The target is a phage tail assembly protein from Enterobacteriaceae, or possibly one domain of it. Its site is a mostly helical, largely hydrophobic surface bordered by a short loop, and the binder is a helical miniprotein of 87 residues.

Target sequence: MNKENVVTLDKPVVRGEQIIDQVTLMKPTAGTLRGVSLAAVANAEVDALIKVLPRMTAPMLTEQELAALELPDLVALAGKVVGFLSPSSAQ

Starting binder: SISAAEVAAAVRVILREAEAEEAVREIRKVIRKILEEIDSVSIQIRHLEVILDLLEGLEYESEEEEEIYEALIEEVEELIEEQEALQ

In silico complex, binder last:
């Protein structure tokens, strides 16, 4: 298992009685990015991230849950998304 | 370890979403990660230069914002000089 794709949330997402404190980010496909500007995602624009992250997280985070994230958790997720868009041979 | 692309993404989100004082605090966390997680001083310098480039590209909305970010720019510049002296 590649732990580089796991983000531990500083403030867990509470979903009823379920507590989500870790999410795994999955490599995006063209379908993941459908209807979302690739440039906006690459520039880590929050509106774009909120649209793509539900398609990339396991367990899936909803747009509402993503919009409620504290800044450090959003920053961590943004880094992983942009990391997938960069060439894998980039250092 | 944290990549240059991840550093840039983190700083872009911070600068866009946070007011200046919070932004500086969060950027300092990114700096700490660079210094703690990256063994190569030359790679640390490269990552710090990414932060500096993004900070130097800011357009300030107030004199207060300018003072806060210019102080951080000086801090990053001093860190780069300190790391360069270690080589």
């Amino acid at each position: 298992m590649n732990k580089e794709n796991v983000v531990t949330l500083d403030k867990p997402v509470v979903r009823g009685e379920q507590i989500i404190d870790q999410v795994t980010l999955m490599k995006p496909t063209a379908g993941t990015l459908r209807g979302v500007s690739l440039a906006a995602v690459a520039n880590a624009e929050v509106d774009a991230l909120i649209k793509v992250l539900p398609r990339m997280t396991a367990p899936m985070l909803t747009e509402q849950e993503l919009a409620a994230l504290e800044l450090p958790d959003l920053v961590a997720l943004a880094g992983k998304v942009v990391g997938f868009l960069s060439p894998s041979s980039a250092q | 370890s944290i990549s240059a692309a991840e550093v840039a993404a983190a700083v872009r989100v911070i600068l866009r979403e946070a007011e200046a004082e919070e932004a500086v605090r969060e950027i300092r966390k990114v700096i700490r990660k660079i210094l703690e997680e990256i063994d190569s001083v030359s790679i640390q310098i490269r990552h710090l230069e990414v932060i500096l480039d993004l900070l130097e590209g800011l357009e300030y909305e107030s004199e207060e914002e300018e003072e806060i970010y210019e102080a951080l720019i000086e801090e990053v510049e001093e860190l780069i000089e300190e790391q360069e002296a270690l080589q």

The structures and effects on binding reported here are all computational predictions, not experimental measurements.

Helix 1 of the binder supplies most of the starting interface. Its Glu6 lies against target Gly79, Ala9 against Val82, Arg12 against Asn43, Val13 against Leu74 and Val75, Ile14 against Val75, and Glu17 against Val46. From helix 2, Glu22 reaches target Leu71. Each mutant is made from and compared with the parent, the best design so far.

A4R/H47K is favored by the calculation and becomes the parent. Binder Ala4 has no stable partner, whereas Arg4 rests against the target's C-terminal Gln91 and hydrogen bonds to its backbone. Position 47, in helix 3, makes no lasting contact as histidine or lysine. Arg4 thus offers the more visible explanation, but neither mutation is tested alone.

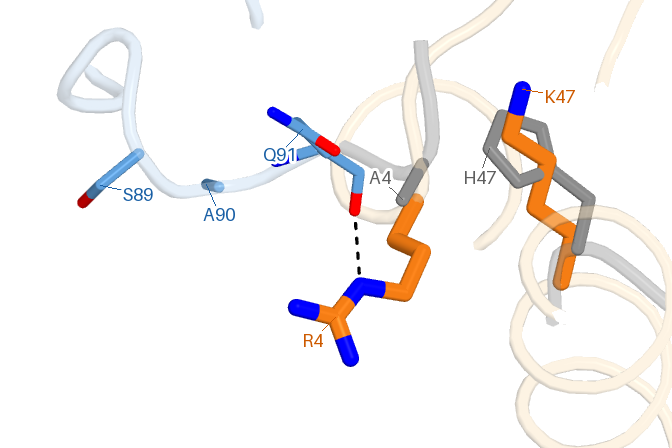
A4R/H47K with target Ser89, Ala90 and Gln91, showing old side chains in gray, new ones in orange and target residues in blue. Dashes in these pictures mark polar contacts in a single prediction; some don't hold up in repeat predictions, and the text doesn't count them.

E22M makes essentially no difference to the prediction, so the parent keeps Glu22. Both side chains lie against target Leu71, which suggests that the aliphatic part of glutamate already supplies what methionine offers there.

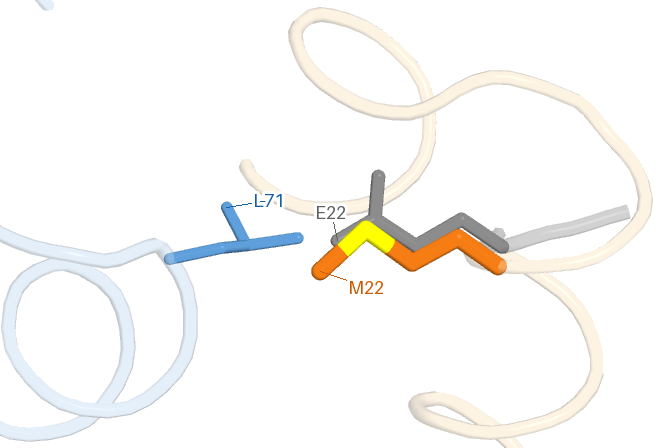
E22M beside target Leu71.

R12L/R16K is predicted to destabilize the complex and is dropped. Binder position 12 trades target Asn43 for Ala44. The parent's Arg16 hydrogen bonds to the backbone of target Asn43 and Ala44 and leans on Glu45, while Lys16 keeps only the Asn43 bond. A looser hold on this loop may be the cost, though either mutation could be responsible.

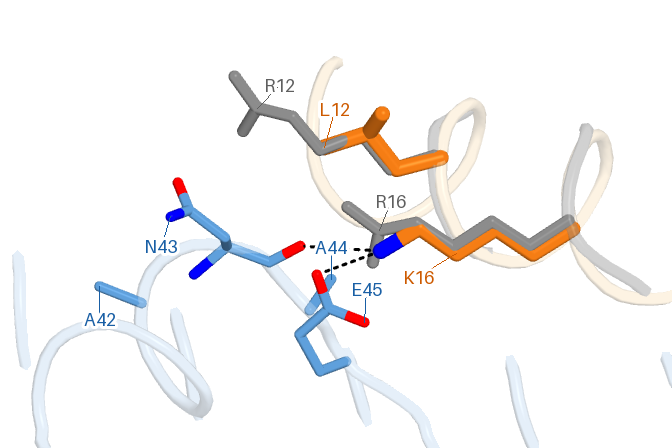
R12L/R16K with target Ala42, Asn43, Ala44 and Glu45.

E17W/E26M is strongly disfavored by the calculation. In the parent, Glu17 meets target Val46 and Glu26 grazes Leu71 and Pro72; the mutant cannot be placed reliably on the target. The bulky indole may not fit, but its effect cannot be separated from that of Met26.

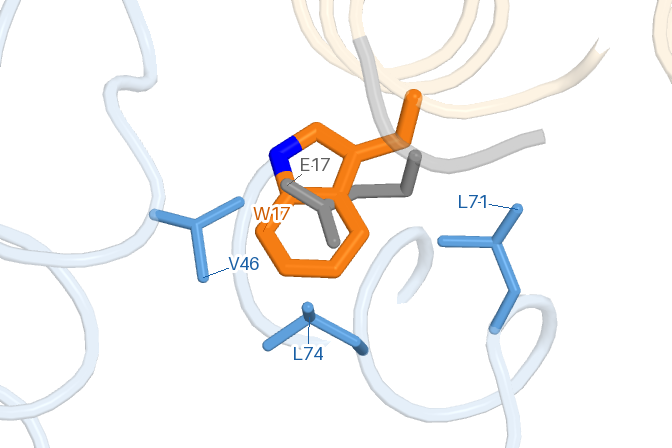
E17W with target Val46, Leu71 and Leu74.

For A5R/A9L, the prediction is a large destabilization. Binder Ala5 only brushes target Val82 and Ser86, while Ala9 sits directly against Val82. With both enlarged, no dependable binding mode emerges, perhaps because the helix needs a small side chain to approach this closely.

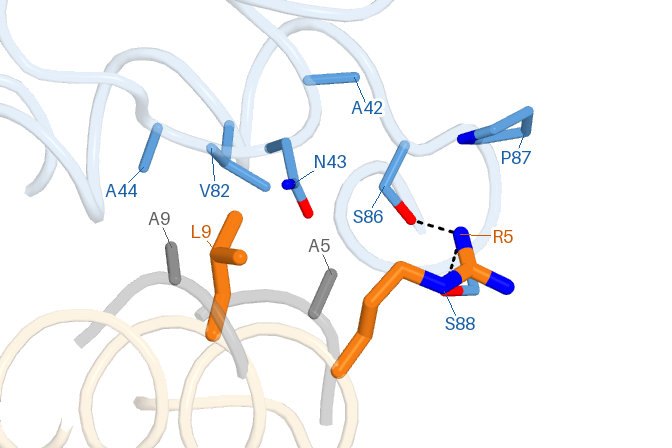
A5R/A9L with target residues including Asn43, Ala44, Val82 and Ser86.

A9P/R16H is heavily disfavored as well. The binder's position becomes uncertain, so neither Ala9's contact with target Val82 nor Arg16's bonds to the target loop has a clear counterpart. Proline lacks the amide hydrogen a helix needs, and histidine has less reach than arginine; either could contribute.

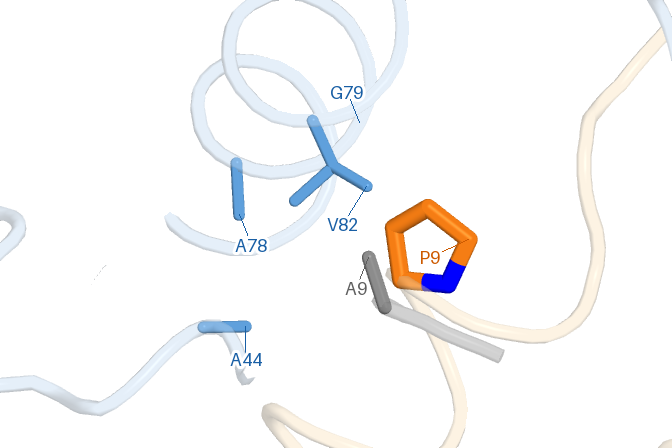
A9P with target Ala44, Ala78, Gly79 and Val82.

R12K is predicted to stabilize the complex and joins A4R/H47K in the parent. Where binder Arg12 simply rests against target Asn43, Lys12 forms a hydrogen bond to it. The charge is unchanged, so the gain probably reflects geometry, with the shorter side chain placing its donor where the asparagine can accept it.

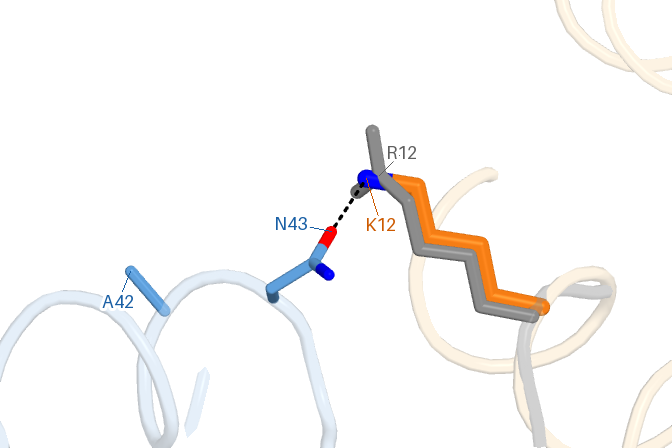
R12K beside target Ala42 and Asn43.

The calculation strongly disfavors V13Y. Binder Val13 nestles against target Leu74 and Val75 in the middle of the hydrophobic surface, and with tyrosine there is no trustworthy model of the complex. A space suited to a compact aliphatic group probably cannot take a large ring with a polar tip.

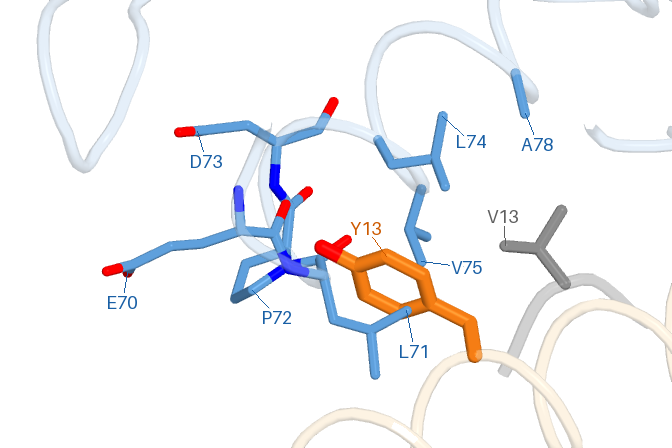
V13Y, superimposed on the parent's pose, with target residues including Leu71, Leu74, Val75 and Ala78.

A18L/E22Y is predicted to destabilize the complex greatly. Binder Ala18, in the loop after helix 1, skims target Leu71, the residue that Glu22 also covers. The mutant finds no well-defined placement. Crowding around Leu71 is plausible, although position 22 tolerates methionine and neither mutation can be singled out.

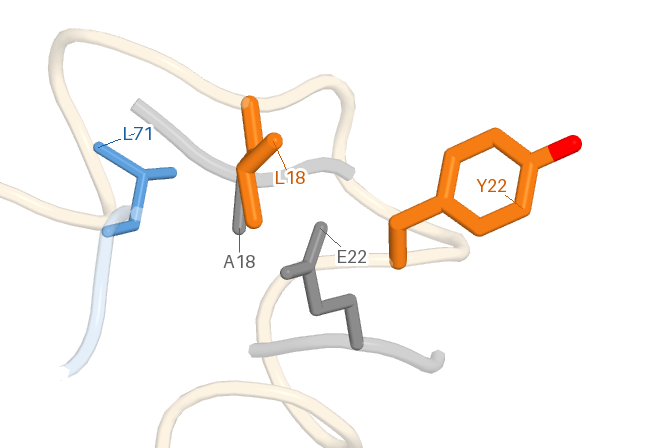
A18L/E22Y around target Leu71.

E17D is sharply disfavored by the calculation. Binder Glu17 lies against target Val46, and removing one methylene leaves the docking unresolved despite the conserved charge. Aspartate has less aliphatic surface and a lower helix propensity. Taken with the Trp17 mutant, this suggests that the position wants a long but slender side chain.

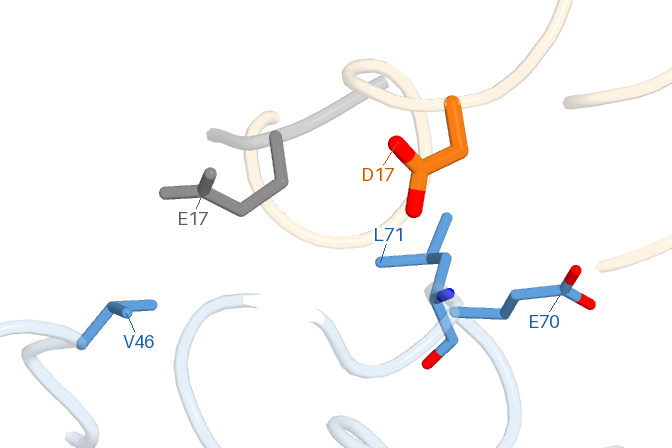
E17D, overlaid on the parent's pose, with target Val46, Glu70 and Leu71.

R16Q is favored by the calculation, and the parent becomes A4R/R12K/R16Q/H47K. Binder Arg16 hydrogen bonds to the backbone of target Asn43 and Ala44; Gln16 instead bonds to that of Ala44 and Val46 and also lies against Val46. Nearby, binder Lys12 gains contact with target Ala44, Val13 with Val46, and Glu17 with Leu71. An amide can both donate and accept hydrogen bonds, which suits exposed backbone and may let the helix settle more snugly.

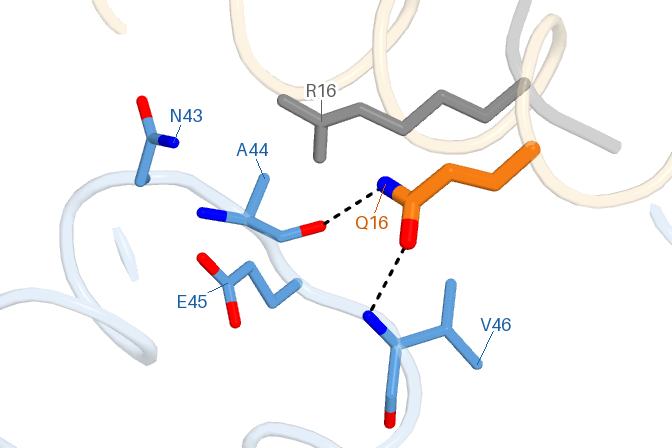
R16Q with target Asn43, Ala44, Glu45 and Val46.

K29R/I43R brings a large predicted destabilization and is not kept. Binder Lys29 has only glancing contact with target Pro72, whereas Arg29 rests on it and forms a salt bridge with Glu70. Position 43, in the binder's helix 3, has no consistent target partner before or after. These contacts do not explain the loss.

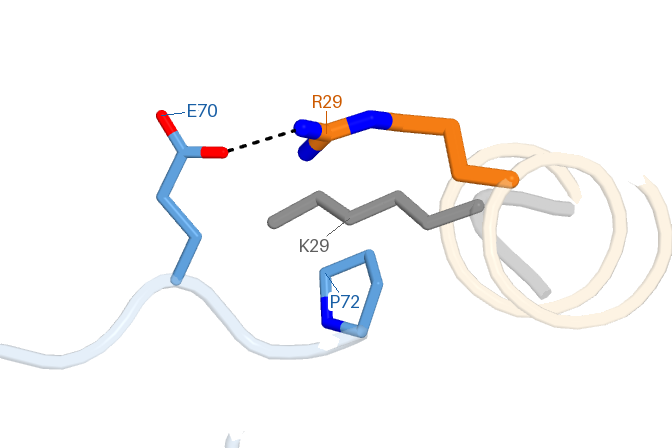
K29R with target Glu70 and Pro72, the parent binder laid onto the mutant's pose.

S3N/A10M is neither favored nor disfavored, and the parent stands. Binder Ser3 has no stable contact, and Asn3 just reaches target Ser86 and Pro87. Met10 makes fuller contact with target Val75 than Ala10 does, yet the added surface gives no net predicted benefit.

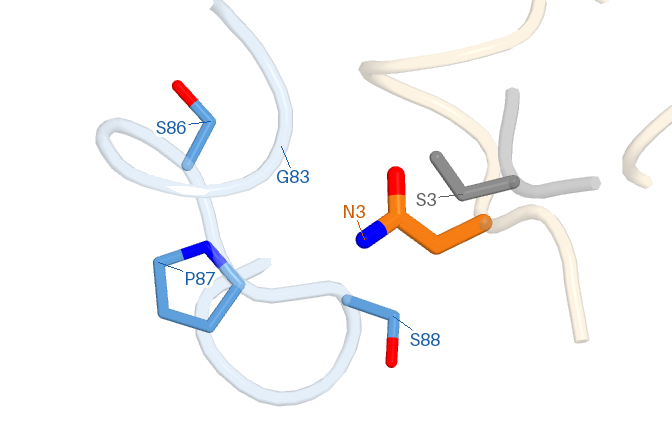
S3N with target Gly83, Ser86, Pro87 and Ser88.

E26Q/K29R is strongly disfavored by the calculation. Binder Glu26 lies against target Leu71 in this parent, and Gln26 does the same. Arg29 again pairs with target Glu70 and covers Pro72, so the contacts reveal no defect. Both mutants containing Arg29 fare very poorly, which casts suspicion on it without isolating it.

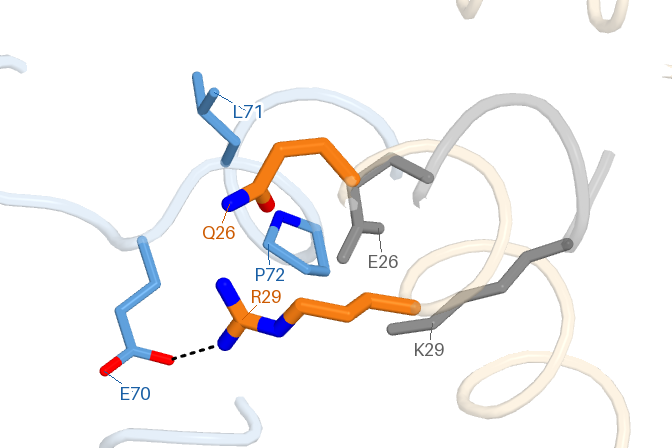
E26Q/K29R with target Glu70, Leu71 and Pro72.

With E17L/E26Q, the complex is predicted to be less stable. Binder Leu17 keeps glutamate's contacts with target Val46 and Leu71, and Gln26 stays on Leu71. Since the partners are unchanged, the loss of negative charge may matter, but the contacts give no direct reason.

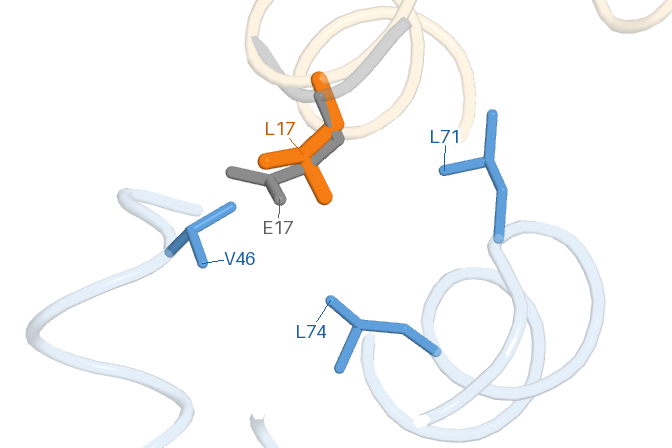
E17L with target Val46, Leu71 and Leu74.

E26V is disfavored by the calculation, so Glu26 stays. Binder Val26 retains target Leu71 and adds Pro72, while Lys29 gains Pro72 and Val30 gains Pro72 and Val75. In helix 1, however, Val13 loses target Val46 and Ile14 loses Val75. Helix 2 appears to engage at the expense of more valuable helix 1 packing.

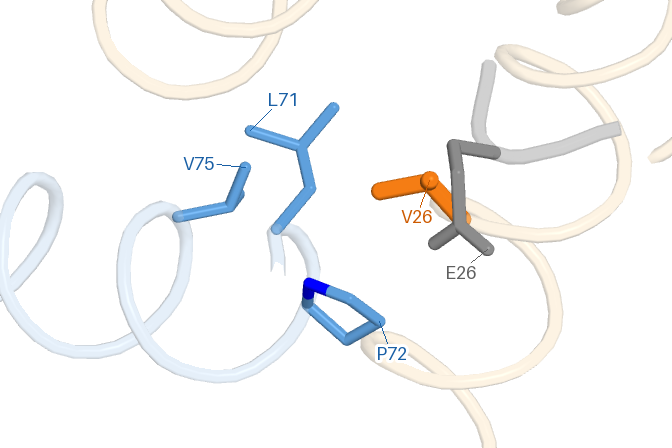
E26V with target Leu71, Pro72 and Val75.

A10M leaves predicted stability about where it is and is not adopted. Methionine again turns binder Ala10's marginal contact with target Val75 into a fuller one. As in S3N/A10M, the position seems to have room for a longer side chain without rewarding it.

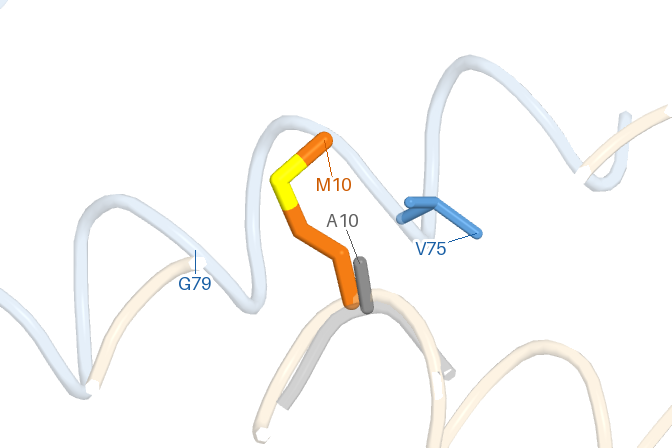
A10M beside target Val75 and Gly79.

The best design overall is A4R/R12K/R16Q/H47K. The calculation favors it strongly over the start, and its interface is modelled with confidence.

Final binder: SISRAEVAAAVKVILQEAEAEEAVREIRKVIRKILEEIDSVSIQIRKLEVILDLLEGLEYESEEEEEIYEALIEEVEELIEEQEALQ

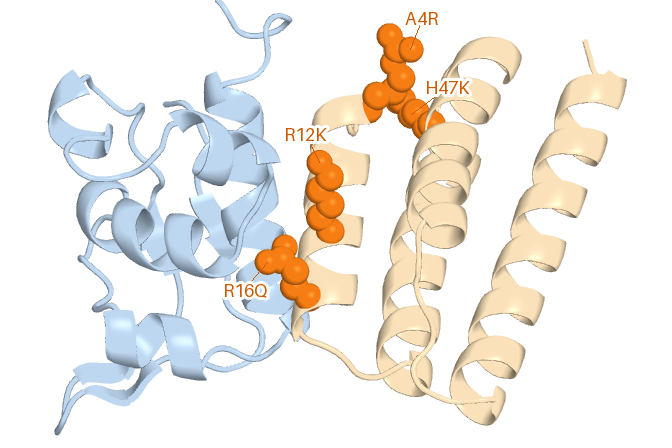
The whole final complex, with the target pale blue, the binder pale orange and the side chains that differ from the start as orange spheres.

The predictions favor a binder that lays compact aliphatic side chains from helix 1 on the target's hydrophobic surface: Ala9 on Val82, Val13 on Val46, Leu74 and Val75, and Ile14 on Leu71 and Val75. Alongside these they favor well-placed hydrogen bonding groups, with binder Lys12 reaching target Asn43 and Gln16 the backbone of Ala44 and Val46, each supported by a single mutation. Around target Leu71, binder Glu17, Glu22 and Glu26 match or outperform every replacement tried. Binder Arg4 and Lys47 are favored only as a tested pair, and neither is among the final design's steady contacts.

The predictions argue most directly against tyrosine at binder position 13, aspartate at 17 and, less severely, valine at 26. Paired mutations also warn against leucine or proline at 9, added bulk at 17 or at 18 and 22 together, and arginine at 29, while methionine at 10 or 22 is merely tolerated. Extra hydrophobic contact or a new salt bridge does not by itself mean better predicted binding. The clearest computed gains come from keeping the helix 1 packing and refining its hydrogen bonds to the target's Asn43 to Val46 stretch.